The starting design is a nanobody that sits against a helix and a strand of its target, a heavy-metal-associated domain-containing protein from Staphylococcus.

Target: METKVIFVAGLNTAKQAEALTKDLLNIIGVHQVHVDSHNSSIQVTFTTPANLNNIEKEIYDRGYTIIF

Starting binder: ELQLVESGGGLVQAGGSLTVSCAASGRTVSDFAMGWSRQAPGKERELVAGINGMDETYYADSVKGRFTISRDNAKNTLYLQMNSLKPEDTAMYYCAAGESPWRAPGHEEAYDYWGQGTQVTVSG

This is the structural model for those sequences.
């Protein structure tokens, strides 16, 4: 089980944070999601089959710029 | 696990050209954001070029128009073509990889893995 923090640009509102949380929790293997729209950060806790590649793809597909 | 081995450094005259290479093993370069950083003695490390899985590129202002980053997925190798070299380009050049191909290539914080470096020395 891994926990990672992902920083993005374009994540600025609570409404975006709610939507992103729902979308990320639908990924098989994602167990916890905490999105902070004030820090533009996404904390995810996950196991296989989830990984940073498919989690970050979902974030990228929503139009956010992933910094790290 | 991913290993990165740089090669191709050497001594070159100012105005000359050189290509440095980064051979990756253990994992596929297309799964990463890839980049080159450099460090000269007494200076901080500087990200000079990056390329992500969508072929988006970044170049530092100091190298724009002179350096070209490219990736050959079949050879699992990253390249940096350096033209019009200046003495200020003298540095150890490091290959870098970030754990996801979706990252913007221009942020040093995006890179998680680093090679041992190859020395480029520009005289003149």
């Amino acid at each position: 089980m891994e926990t990672k923090v992902i920083f993005v640009a374009g994540l600025n509102t609570a409404k975006q944070a709610e939507a992103l949380t729902k979308d990320l929790l639908n990924i098989i293997g994602v167990h916890q999601v905490h999105v902070d729209s004030h820090n533009s950060s996404i904390q995810v806790t996950f196991t296989t089959p989830a990984n940073l590649n498919n989690i970050e793809k979902e974030i990228y597909d929503r139009g956010y710029t992933i910094i790290f | 696990e991913l290993q990165l081995v740089e090669s191709g450094g050497g001594l070159v005259q100012a105005g000359g050209s050189l290509t440095v290479s980064c051979a990756a093993s253990g994992r596929t370069v297309s799964d990463f954001a890839m980049g080159w950083s450099r460090q000269a003695p007494g200076k901080e490390r500087e990200l000079v070029a990056g390329i992500n899985g969508m072929d988006e590129t970044y170049y530092a202002d100091s190298v724009k128009g002179r350096f070209t980053i490219s990736r050959d997925n079949a050879k699992n190798t990253l390249y940096l073509q350096m033209n019009s070299l200046k003495p200020e380009d003298t540095a150890m050049y490091y290959c870098a990889a970030g754990e996801s191909p979706w990252r913007a290539p221009g942020h040093e914080e995006a890179y998680d893995y680093w090679g041992q470096g190859t020395q480029v020395t520009v005289s003149g």

The binder's CDR3 loop makes most of the contact. Its residues 99 to 103 meet the target helix (L52, N53, E56, K57, Y60), while its R103, A104, H107 and E109 line the target strand (I66, I67, F68). From CDR2, M54 rests on target Y60.

Numbering is sequential along each chain, and mutations always refer to the binder. Nothing here has been made or tested: structures and outcomes alike are computed.

## Design 1

Q: Is P101->R likely to hurt the interaction?

A: No, it should help. Arginine keeps proline's contact with target N53, and the backbones of binder R101 and D31 now hydrogen-bond to that residue. Removing proline's ring may free the loop to do this. The mutation is kept, giving a new reference, the best design so far.

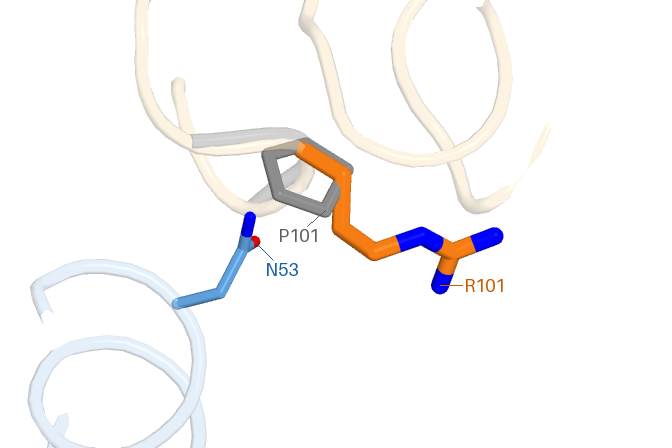
P101->R beside target N53, with the old side chain gray, the new one orange and target residues blue. The close-ups each come from a single predicted structure, whose polar contacts are dashed; the text follows the consensus of the predictions, so the two can differ.

## Design 2

Q: What is the expected effect of S100->R?

A: Binding is expected to drop sharply. Arginine trades serine's hydrogen bond to target E56 for a salt bridge and reaches target L52 and F68. However, both new backbone bonds to target N53 disappear, suggesting that its bulk displaces the loop.

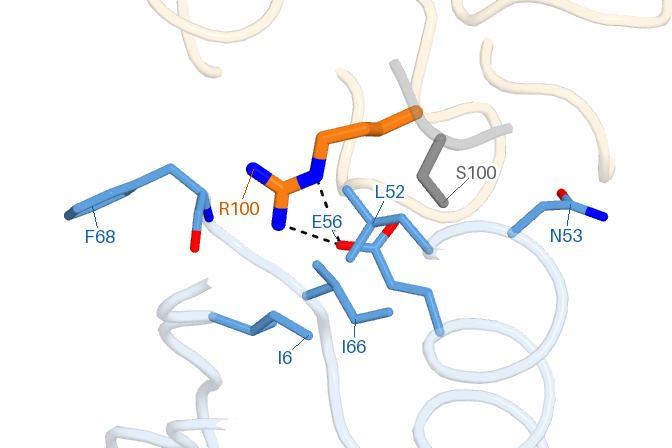
S100->R among target L52, N53, E56 and F68.

## Design 3

Q: In brief, what does M54->F + H107->Q do to binding?

A: The predicted effect is strongly negative. The original residues touch target Y60 and I67, respectively. The variant cannot be placed reliably, so neither mutation can be singled out.

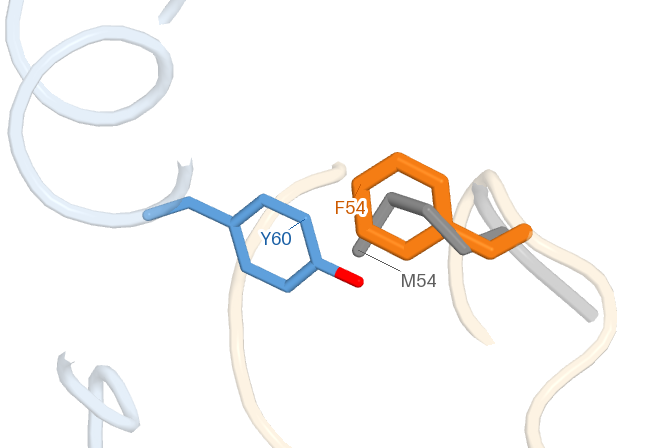
M54->F beside target Y60.

## Design 4

Q: Were the binder to carry R101->K, how would it fare?

A: Likely worse than the reference. Lysine keeps the charge and the backbone bond to target N53 but no longer nestles against it. Arginine's broad, flat tip may fit better.

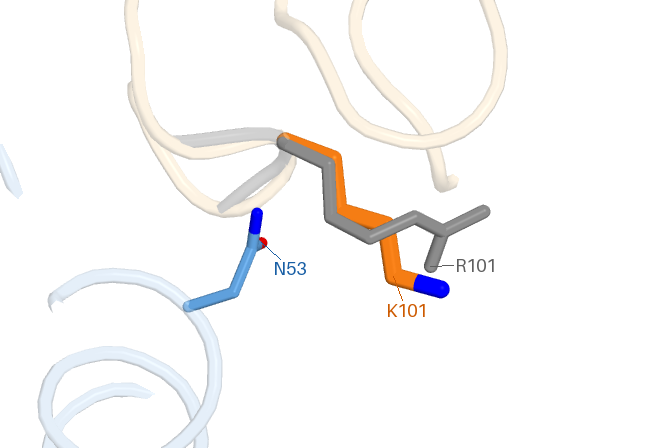
R101->K beside target N53.

## Design 5

Q: Is S100->T + D112->T likely to weaken binding?

A: No, it should strengthen it. Binder T100 retains the hydrogen bond to target E56 and adds contact with target L52, plausibly through its extra methyl group. Binder position 112 has no lasting contact before or after, while binder D31 and R101 let go of target N53. Credit cannot be divided, and both mutations join the reference.

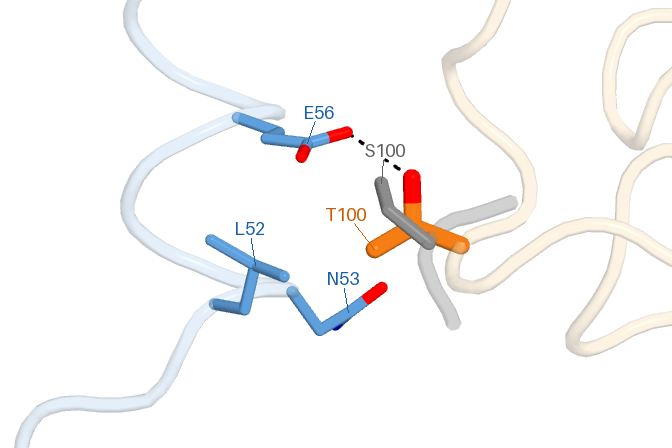
S100->T with target L52, N53 and E56.

## Design 6

Q: What should we expect from W102->L?

A: Much weaker predicted binding. Tryptophan spans target N53, E56, K57 and Y60, hydrogen-bonding to N53. Leucine reaches only the last two, and its smaller side chain has no hydrogen-bond donor. New contacts elsewhere apparently cannot compensate.

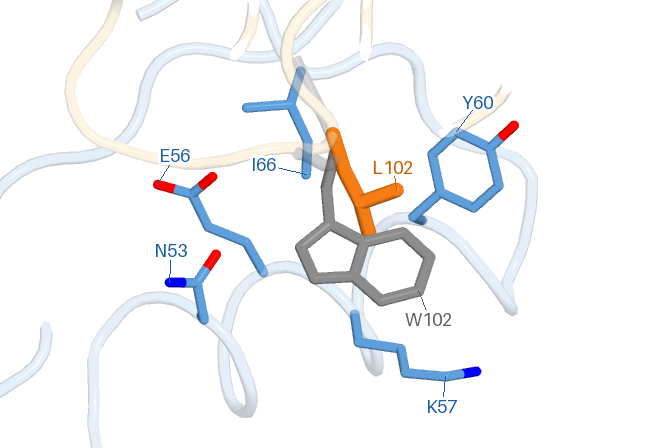
W102->L with target N53, E56, K57 and Y60.

## Design 7

Q: In short, what is the effect of M54->L + E108->L?

A: Strongly negative, as modelled. Leucine, like methionine, leans on target Y60, and binder position 108 has no persistent contact either way. The contacts do not explain this loss.

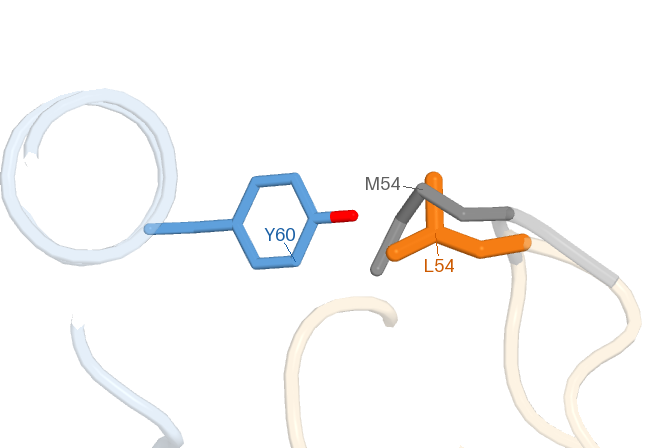
M54->L beside target Y60.

## Design 8

Q: How would a binder with E56->M + A110->T fare?

A: Likely far worse than the reference. There, the binder's own E56, in CDR2, hydrogen-bonds to target Y60, which methionine only grazes. Binder position 110 touches target F68 before and after. The lost bond may matter, though the mutations are not separated.

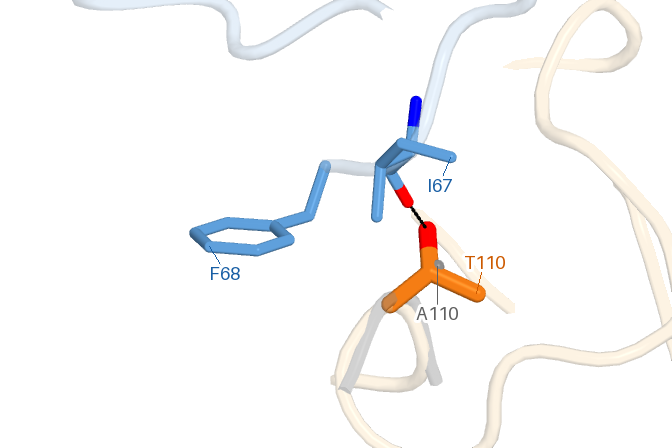
A110->T near target I67 and F68.

## Design 9

Q: Is R103->Q likely to hurt the interaction?

A: Yes, probably severely. Arginine forms a salt bridge with target E56 and lies against target I66 and F68. Shorter, neutral glutamine keeps only the I66 contact, suggesting that charge and reach both count.

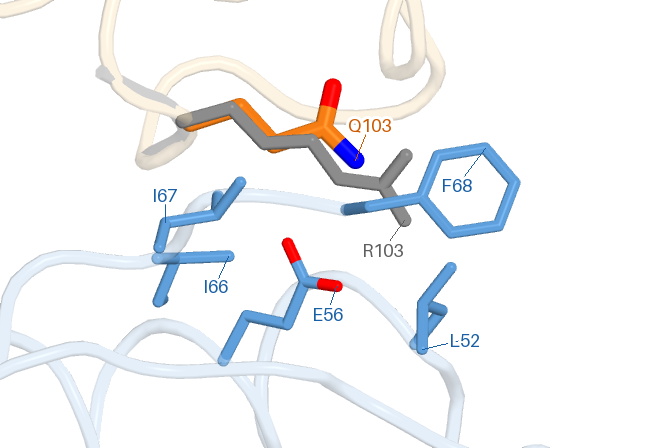
R103->Q with target E56, I66 and F68.

## Design 10

Q: What is the expected effect of E56->Y + E109->P?

A: Binding is expected to fall steeply. The binder's glutamates supply a hydrogen bond to target Y60 and contact with target F68. The variant has no dependable placement, so crowding by tyrosine or backbone strain from proline remains a guess.

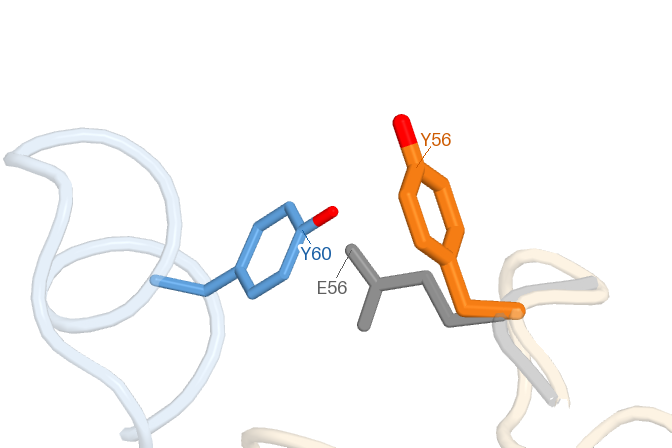
Binder E56->Y near target Y60, overlaid on the reference pose.

## Design 11

Q: Briefly, what is the effect of A110->D?

A: Very negative, by prediction. Alanine sits against target F68, whereas aspartate merely brushes target I67 and F68. A charge is probably unwelcome beside these hydrophobic side chains.

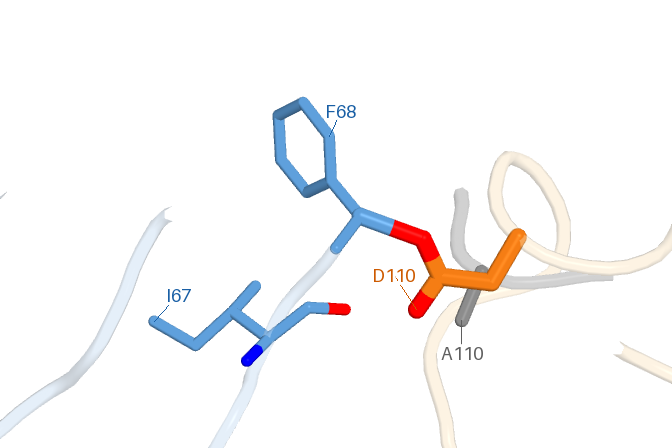
A110->D near target I67 and F68.

## Design 12

Q: Were the binder to carry R103->V + E109->M, how would it compare?

A: Likely far below the reference. Methionine preserves glutamate's contact with target F68. Valine still touches target I66 but loses target F68 and the salt bridge to target E56, echoing the glutamine substitution.

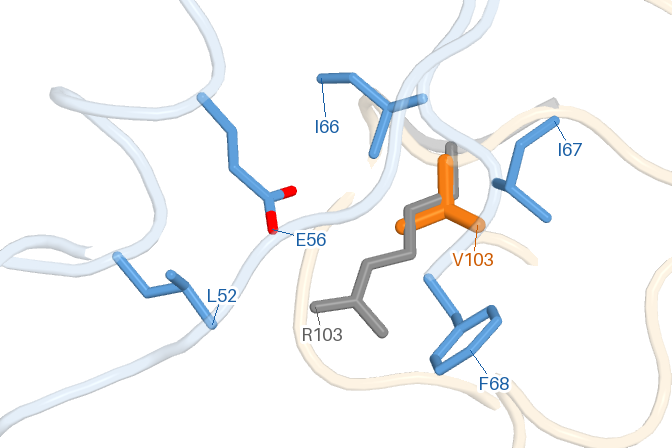
R103->V with target E56, I66 and F68.

## Design 13

Q: Is binder E56->N likely to harm binding?

A: Yes, it likely does. The hydrogen bond to target Y60 gives way to a glancing touch. Asparagine is polar, but perhaps too short or too weak an acceptor to replace glutamate.

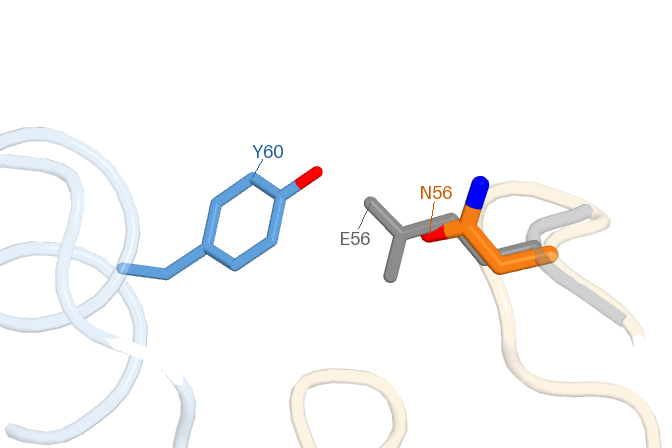
Binder E56->N beside target Y60.

## Design 14

Q: What should we expect from W102->E + E109->V?

A: A large loss of predicted binding. The original residues cover the target helix and touch target F68, respectively. No trustworthy arrangement emerges for the variant, though losing the aromatic ring is a plausible cause.

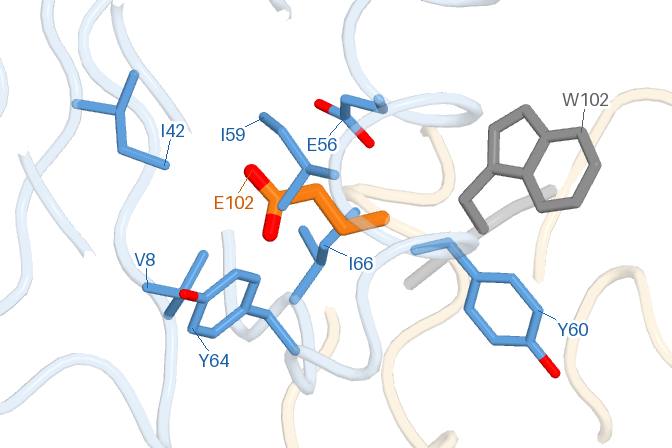
W102->E near target E56, Y60 and I66, overlaid on the reference pose.

## Design 15

Q: What is the effect of T100->S + A104->G?

A: Computed to be strongly negative. Serine hydrogen-bonds to target N53 and E56 but leaves target L52, while glycine keeps alanine's backbone bond to target I66. Despite gains elsewhere, binder E56 loses its bond to target Y60, and binder W102 its bond to the target N53 side chain. Lost packing or a floppier loop could be responsible.

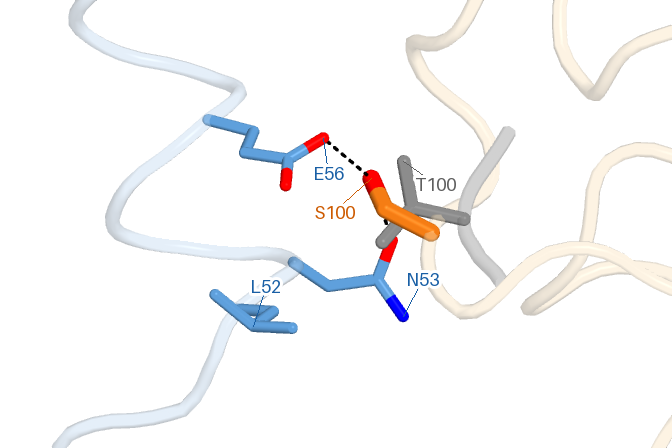
T100->S with target L52, N53 and E56.

## Design 16

Q: How would the binder fare with E99->R + W102->A?

A: Likely much worse than the reference. Binder E99 only skims target L52, whereas binder W102 covers much of the helix. The new pose is uncertain, but the result fits the other tryptophan replacements.

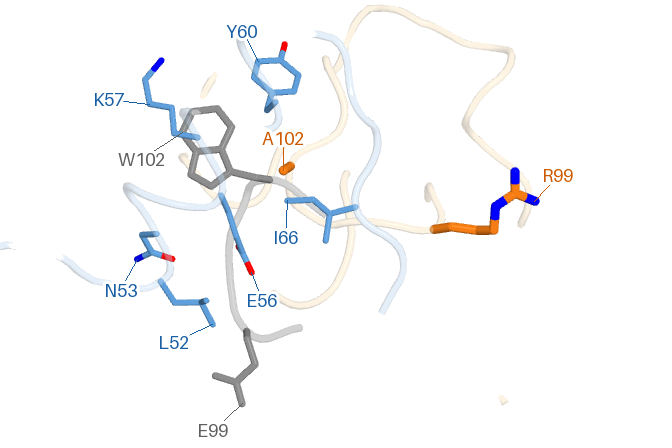
E99->R + W102->A with target L52, N53, E56, K57 and Y60.

## Design 17

Q: Is R103->V + A110->F likely to hurt?

A: Yes, probably a great deal. Valine cannot form arginine's salt bridge to target E56, and phenylalanine may crowd target F68 where alanine fits. Both are inferences, since the variant finds no convincing position.

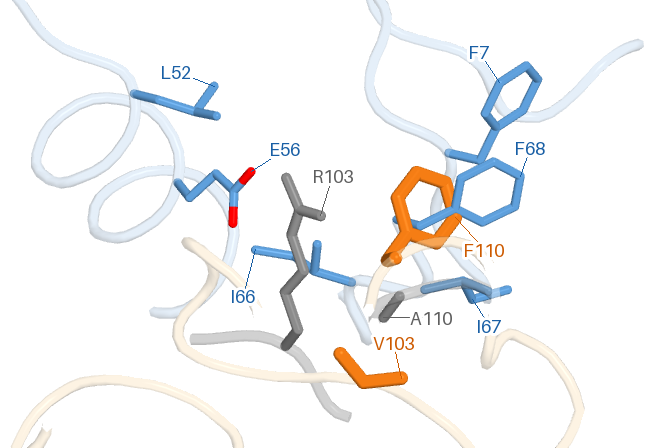
R103->V + A110->F near target E56, I66 and F68, overlaid on the reference pose.

## Design 18

Q: What is the expected effect of A110->S?

A: Essentially none is expected. Serine touches target F68 as alanine does, suggesting that a small, neutral residue suffices. The reference keeps alanine.

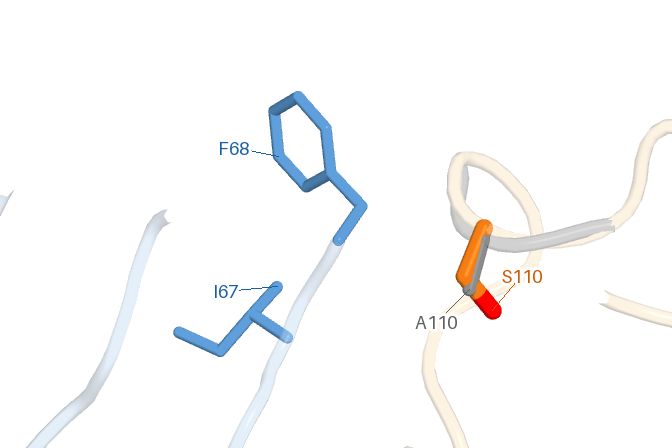
A110->S near target I67 and F68.

## Design 19

Q: In brief, what is the effect of M54->Y + H107->Q?

A: Predicted to be very negative. The reference's contacts with target Y60 and I67 give way to an unresolved pose. Both designs with an aromatic residue at binder position 54 also carry H107->Q, so the cause stays open.

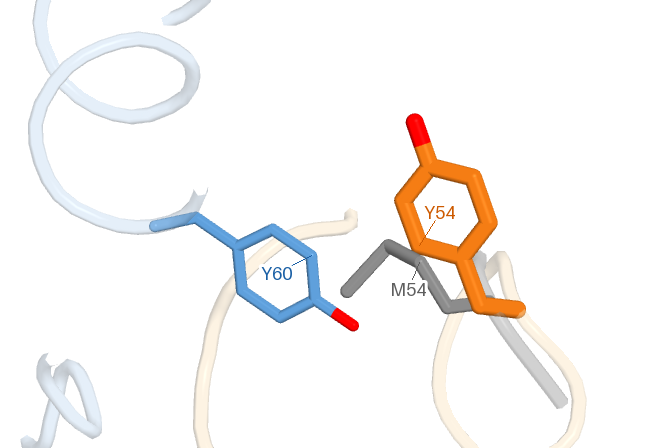
M54->Y beside target Y60.

## What the predictions favor

The best design carries S100->T + P101->R + D112->T and is predicted to bind far better than the start.

Final binder: ELQLVESGGGLVQAGGSLTVSCAASGRTVSDFAMGWSRQAPGKERELVAGINGMDETYYADSVKGRFTISRDNAKNTLYLQMNSLKPEDTAMYYCAAGETRWRAPGHEEAYTYWGQGTQVTVSG

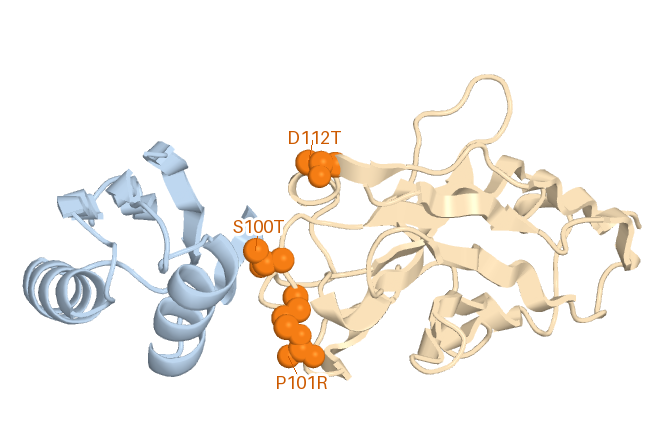
The final complex, with the target pale blue, the binder pale orange and the mutated side chains as orange spheres.

Against the target helix, the predictions favor a broad aromatic hydrogen-bond donor at binder W102 and a long, positive side chain at binder R103 to pair with target E56. Binder position 100 appears to suit a compact hydroxyl residue, with threonine also reaching target L52, although its benefit is never isolated. Arginine outperforms proline and lysine at binder position 101, despite having no steady contact in the final model.

Around target Y60, the favored binder keeps M54 for packing and its own E56 for hydrogen bonding. Along the strand, binder A104 pairs backbones with target I66, binder H107 meets target I67, and binder E109 and A110 meet target F68. Of those four binder positions, only 110 is varied alone, and it favors small, neutral alanine or serine.

The predictions argue against bulk at binder position 100, negative charge at 110, and replacing the binder's E56, W102 or R103. Extra contacts are no guarantee of improvement when existing ones are lost.